Biochemist: The target is an alpha/beta fold hydrolase from Salinibacter altiplanensis: MIDSVQARQKRLLQAVRTAPDSAAIVEQVRSMLKKQGLPEGPAQSQVEKVTSPWARFFVRYDPAPTLRQVDVPVLALYGSTDLQVPPEQNADPMREALRTCPSDDVTVRVMDGLNHLFQPAETGLPTQYAQIDTTMAPRALEAVSSWIQERTAAE

The starting binder is a nanobody, numbered sequentially along its chain: QVQLQESGGGLVQTGGSLRLSCKASGRYESILDMAWSRQAPGKQREFVASIDVKSGRTYYSGSVKGRFTVSRDNAKETVYLQMNDLKPEDSAVYYCAALSLTIIGGDREYRLYWGRGTQVTVSS

Folding the sequences together gives this model.
Amino acid sequence: MIDSVQARQKRLLQAVRTAPDSAAIVEQVRSMLKKQGLPEGPAQSQVEKVTSPWARFFVRYDPAPTLRQVDVPVLALYGSTDLQVPPEQNADPMREALRTCPSDDVTVRVMDGLNHLFQPAETGLPTQYAQIDTTMAPRALEAVSSWIQERTAAE
Amino acid sequence: QVQLQESGGGLVQTGGSLRLSCKASGRYESILDMAWSRQAPGKQREFVASIDVKSGRTYYSGSVKGRFTVSRDNAKETVYLQMNDLKPEDSAVYYCAALSLTIIGGDREYRLYWGRGTQVTVSS
């Protein structure tokens, strides 16, 4: 049996997303990390990172209801290896936004090869965050800067 | 970048017809869908009709189905809204919109574009 790194990461994020409370999350995540062979110390550190109240909120957040209420310019950035972004190969969510979003200036950019922290990574696994020695990739910073400059430039 | 220019609005009597046009300039090949929406004074903008420009598949709101027809002419980079059997409640500013997808340095960028609108007024 082959259990890809991406498949395990997807199950981890789904467990955090669907757990009924923090204690359930901690136990489920700990069990999954032990199955991956992570030593006890790093496993405990990773459990604390992915089970924090802020991490749980972030994983469970669905921006679509918020976009329906927004009438100002919008930029949304996602990393292509970010497991919280649905595997979206079609444009249906953007077709819904075209129909329903009050903002007339919406940009969504899926950045190739970046993880949840906008670091270059082949996977979005939280276990890789500490192993990656770069901060946010320059092209993610450039995308934000250019978007802002485009909207604040003197006409 | 995509720019949208609506035309064909005007004053028409109840029961009459109008044909709106929306010319897309720039990167027409990046457009997935084009749509028409409308906004009457004091009301929220509402969806009217859309077309998938590659397949030609169309979609309509219930309030206009059977009276309005959206179509495209890809060679002219233009979509149309044929409005028949017009009623006073169809009076609004009609906006053209486009959903584009472009590849920028390997990234996928979805963007909504909107025109500035054309006024349609249906008199009794």

Structural biologist: All structures and changes in binding here are predicted, not measured.

Biochemist: In the first trial, what would you expect from proline in place of the binder's Leu112? This CDR3 leucine packs against target Leu98 and shares a backbone hydrogen bond with target Val106.

Structural biologist: Probably little change in predicted binding, so leucine stays. Proline packs against Val106 without the hydrogen bond. The binder shifts, and new contacts elsewhere may offset its losses.

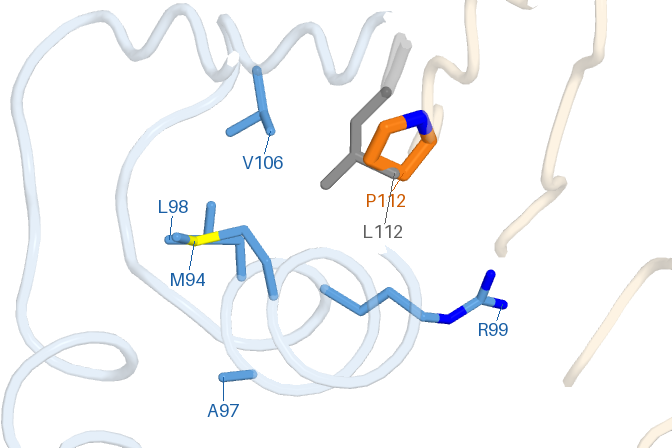
Proline in place of Leu112 near target Leu98 and Val106, with the old side chain gray, the new orange and target residues blue. In every panel, a dashed line is a polar contact in that particular model; the discussion ignores those that don't recur across predictions.

Biochemist: CDR3's Gly106 grazes target Asp112. Does threonine in its place loosen the hold?

Structural biologist: No, the predicted hold is firmer, making this the running best. Threonine packs against Asp112 and hydrogen-bonds to it, probably through the hydroxyl glycine lacks.

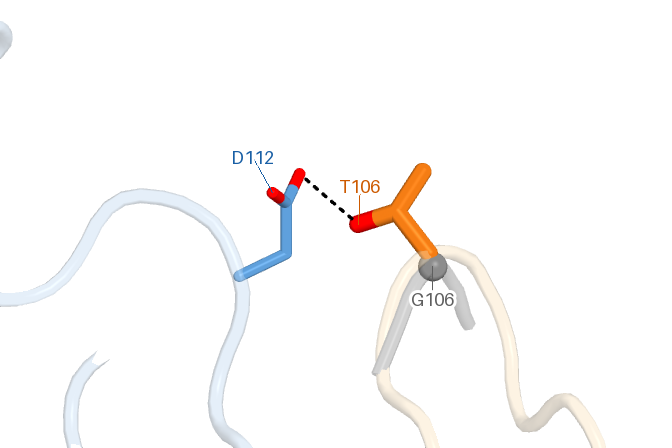
Threonine in place of Gly106, beside target Asp112.

Biochemist: Is proline in place of Leu112 beneficial now? Leucine here packs against target Met94, Leu98 and Val106, keeping its backbone bond.

Structural biologist: No, it is predicted to be detrimental. Proline retains only the Val106 packing, and the binder shifts. Having no backbone NH may cost it the bond, though that doesn't explain why it was tolerated before.

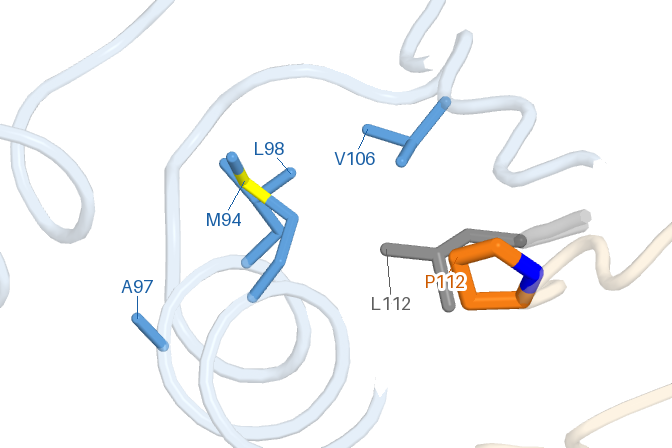
Proline in place of Leu112, near target Met94, Leu98 and Val106.

Biochemist: How does arginine in place of Asp107 rank? This CDR3 aspartate forms salt bridges with target Arg109 and Arg139, packs against Met111 and hydrogen-bonds to Asp112's backbone.

Structural biologist: Far below the running best in predicted binding, with no reliable pose. A positive charge facing two arginines is probably repelled.

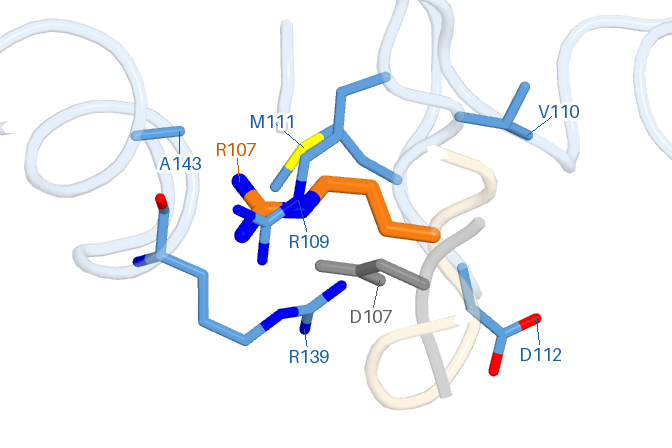
Arginine in place of Asp107, overlaid on the earlier pose near target Arg109 and Arg139.

Biochemist: Classify methionine in place of Leu32, aspartate in place of Leu99 and leucine in place of Asp107. Leu32 grazes target Ala91 and Arg95, Leu99 packs against target Met94 and Arg95, and Asp107 bridges the arginines.

Structural biologist: Predicted binding is greatly decreased, and no convincing pose emerges. Lost salt bridges or lost hydrophobic packing could contribute, but the changes can't be separated.

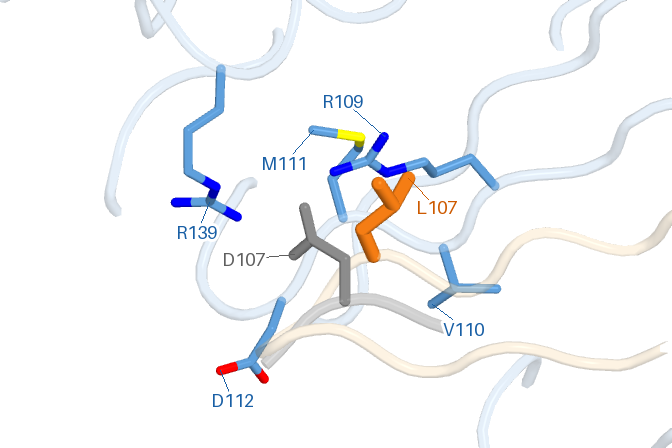
Leucine in place of Asp107, overlaid on the earlier pose near target Arg109 and Arg139.

Biochemist: What about arginine in place of Leu99, glycine in place of Asp107 and leucine in place of Tyr110? Besides the contacts just described, Tyr110 packs against target Ala91, Met94 and Val108, pairing backbones with Val108.

Structural biologist: Probably much weaker binding, as the model finds no dependable pose. Three contacting side chains change together, so none alone takes the blame.

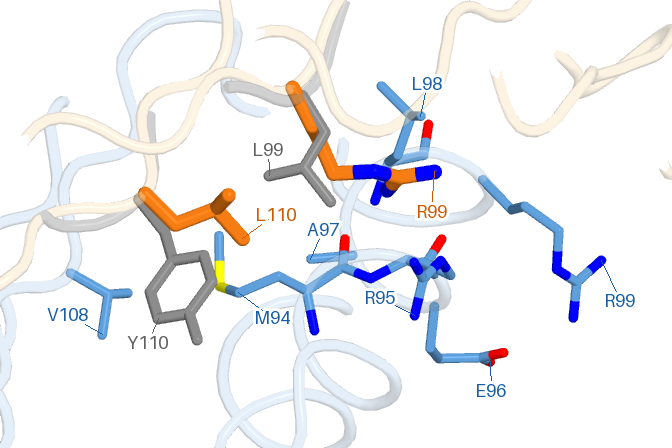
Leucine in place of Tyr110 and arginine in place of Leu99, overlaid on the earlier pose near target Met94, Arg95 and Val108.

Biochemist: CDR1's Asp33 packs against target Arg95 and forms a salt bridge with it. Does asparagine in its place reduce the hold?

Structural biologist: Yes, sharply, in the prediction, leaving the pose uncertain. Asparagine is similar in size but neutral, which suggests the charge matters.

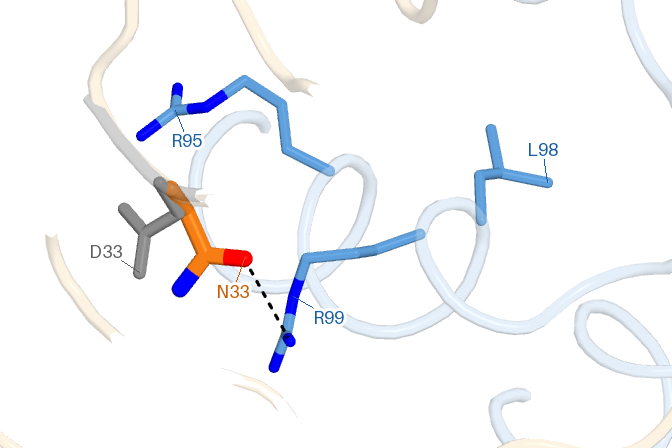
Asparagine in place of Asp33, near target Arg95 and Arg99.

Biochemist: Is alanine in place of Glu109 helpful? This CDR3 glutamate packs against target Thr107 and Arg109, forming a salt bridge with the latter.

Structural biologist: No, predicted binding suffers. Alanine only brushes target Val108 and Arg109, presumably lacking both reach and charge.

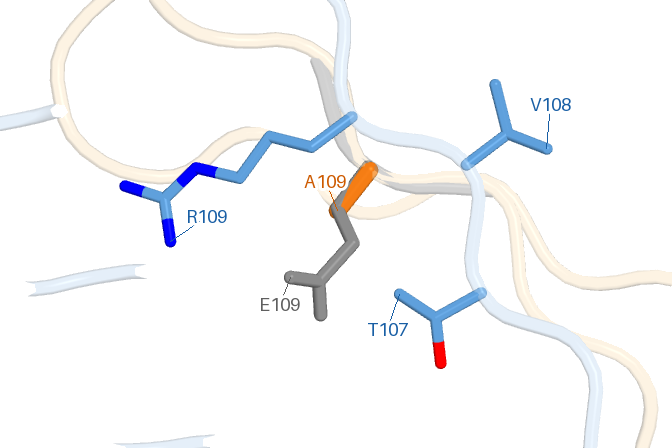
Alanine in place of Glu109, near target Thr107, Val108 and Arg109.

Biochemist: Where would you rank leucine in place of Asp107, histidine in place of Glu109 and tryptophan in place of Arg111? Both acids pair with target Arg109, while Arg111 lies near the like-charged target Arg151.

Structural biologist: About level in predicted binding, so the running best stands. The pose is different, however: Leu107 packs against target Val5, Gln6 and Gln9, and the other two make no lasting contact. That doesn't show the acids are dispensable at the original site.

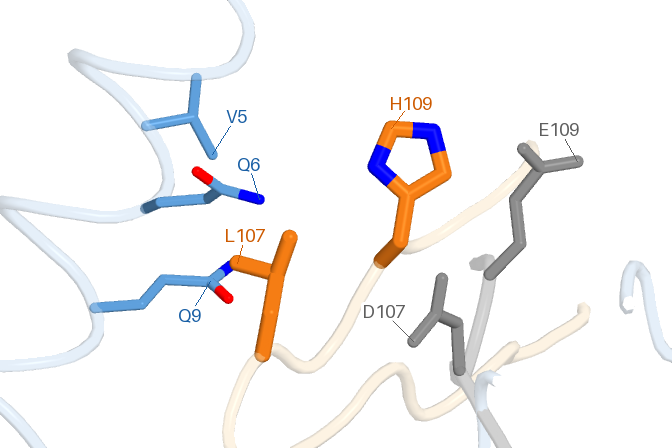
Leucine in place of Asp107 and histidine in place of Glu109, with the old binder overlaid on the new pose near target Val5, Gln6 and Gln9.

Biochemist: CDR2's Tyr59 has no stable target contact. How would you classify arginine in its place?

Structural biologist: Predicted binding is increased, and arginine is carried forward. It forms a salt bridge with target Glu96, the likely benefit. The binder also shifts, its Asp33 trading target Arg95 for Arg99.

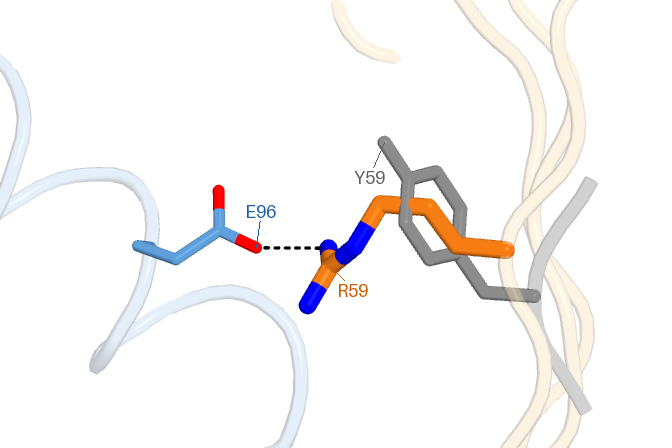
Arginine in place of Tyr59, beside target Glu96.

Biochemist: What do you expect from glutamate in place of Asp33, tyrosine in place of Asp107 and glycine in place of Arg111? Asp33 pairs with target Arg99, Asp107 with target Arg109 and Arg139, and Arg111 packs against target Thr107.

Structural biologist: Far weaker predicted binding, without a credible pose. Losing Asp107's charge is a plausible cause, but this trial doesn't isolate it.

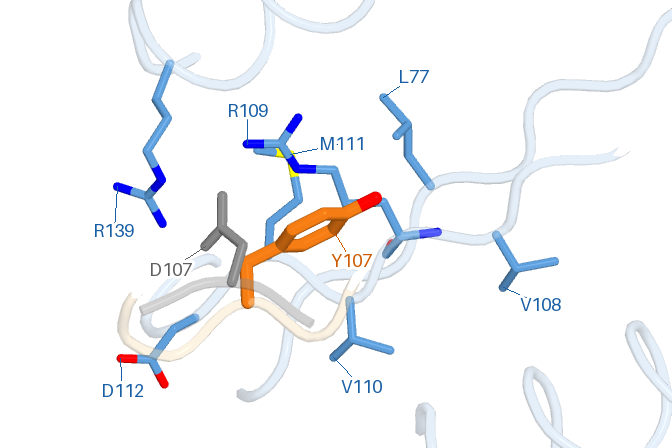
Tyrosine in place of Asp107, overlaid on the earlier pose near target Arg109 and Arg139.

Biochemist: Does lysine in place of Asp107, which bridges those same arginines, weaken the hold?

Structural biologist: Yes, the predicted hold is greatly reduced, and the binder has no clear placement. As with arginine, charge repulsion is the likely reason.

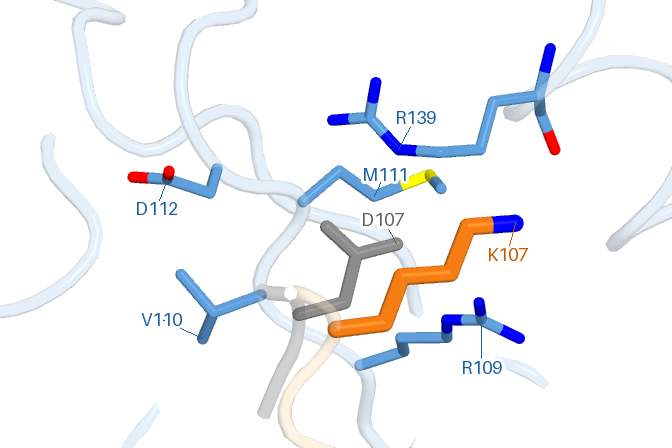
Lysine in place of Asp107, overlaid on the earlier pose near target Arg109 and Arg139.

Biochemist: Is proline in place of Asp33, the partner of target Arg99, beneficial?

Structural biologist: No, it is predicted to be very detrimental. Proline makes no steady contact, and the binder also loses Arg59's salt bridge and Leu112's packing against target Leu98. The aspartate may help seat the wider interface.

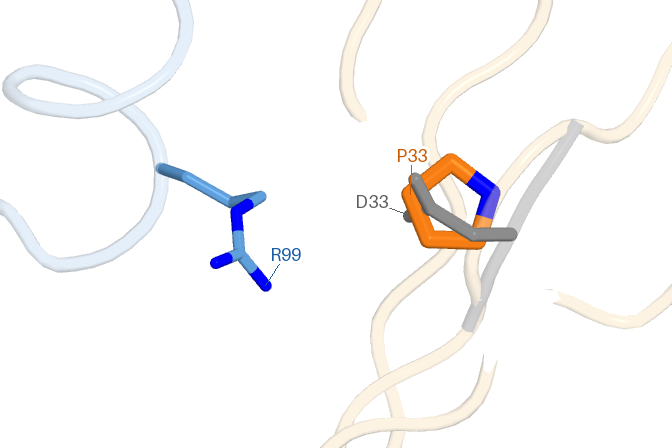
Proline in place of Asp33, near target Arg99.

Biochemist: How do tyrosine in place of Arg59, glycine in place of Thr106 and tyrosine in place of Leu112 rank together? The old residues contact target Glu96, Asp112, and Leu98, Arg99 and Val106, respectively.

Structural biologist: Roughly level in the prediction, so they aren't adopted. Both earlier gains are undone, but Tyr112 packs against target Arg95, Arg99 and Val106 and hydrogen-bonds to the backbones of Arg95 and Val106. Since this is the starting design plus Tyr112, that tyrosine probably compensates.

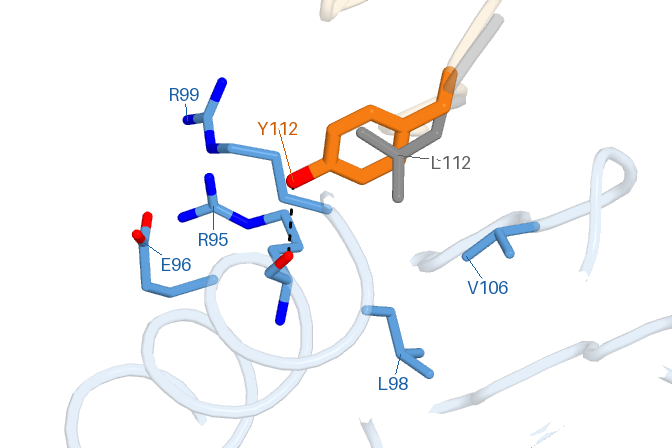
Tyrosine in place of Leu112, near target Arg95, Arg99 and Val106.

Biochemist: Classify leucine in place of Asp33, alanine in place of Ile104 and glutamine in place of Glu109. Asp33 pairs with target Arg99, and the others contact target Arg109.

Structural biologist: Predicted binding is greatly decreased, with no trustworthy pose. Removing two salt bridges fits the earlier single changes, though each change's share is unknown.

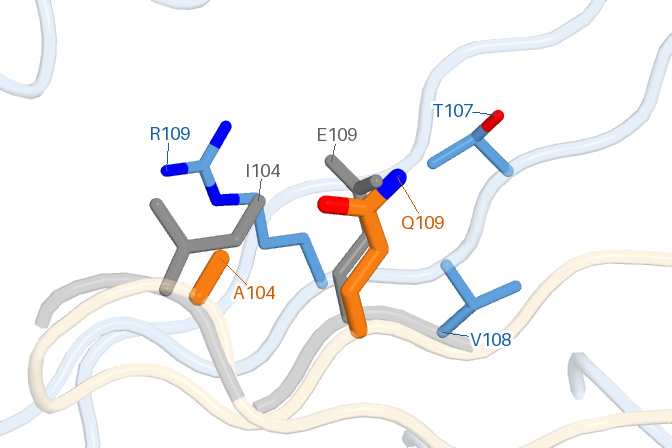
Glutamine in place of Glu109 and alanine in place of Ile104, near target Thr107 and Arg109.

Biochemist: What would valine in place of Ser50, glycine in place of Ser55 and proline in place of Leu112 do? Neither CDR2 serine steadily touches the target, while Leu112 contacts target Leu98, Arg99 and Val106.

Structural biologist: Probably strengthen binding, and all three are kept. Val50 grazes target Arg99, Gly55 makes no stable contact, and Pro112 only brushes target Arg99, Asp104 and Val106. The gain may come from the framework, where Gln44 now hydrogen-bonds to target Asp71 and packs against Pro102, and Arg45 packs against target Asp104. No single change can be credited, and proline alone never helped.

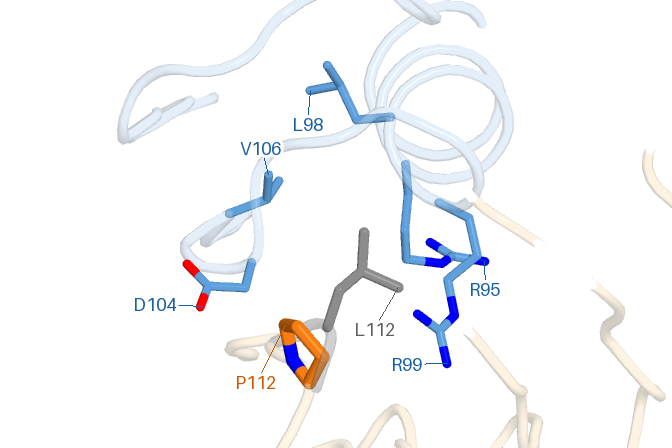
Proline in place of Leu112, near target Arg99, Asp104 and Val106.

Biochemist: Which design is best overall?

Structural biologist: That one, carrying Val50, Gly55, Arg59, Thr106 and Pro112. Its predicted binding is far better than the start's, with moderate confidence in the interface: QVQLQESGGGLVQTGGSLRLSCKASGRYESILDMAWSRQAPGKQREFVAVIDVKGGRTRYSGSVKGRFTVSRDNAKETVYLQMNDLKPEDSAVYYCAALSLTIIGTDREYRPYWGRGTQVTVSS

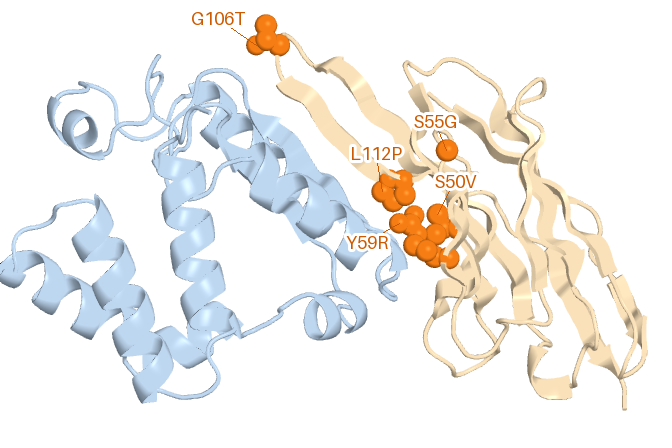
The final complex, with the target pale blue, the binder pale orange and side chains differing from the start as orange spheres.

Biochemist: What does this target want from a binder?

Structural biologist: The predictions favor matched charges: aspartate at binder position 33 for target Arg99, aspartate at 107 and glutamate at 109 for target Arg109 and Arg139, and arginine at 59 for target Glu96. Threonine at 106 suits target Asp112.

The modelled interface also rests on binder Arg108 and Tyr110 pairing backbones with the target's strand at Val110 and Val108, with packing from binder Leu99, Ile104 and Trp114, though none was tested alone. Position 112 depends on context. The predictions argue against positive charge at binder position 107 and against removing the acids at 33 or 109.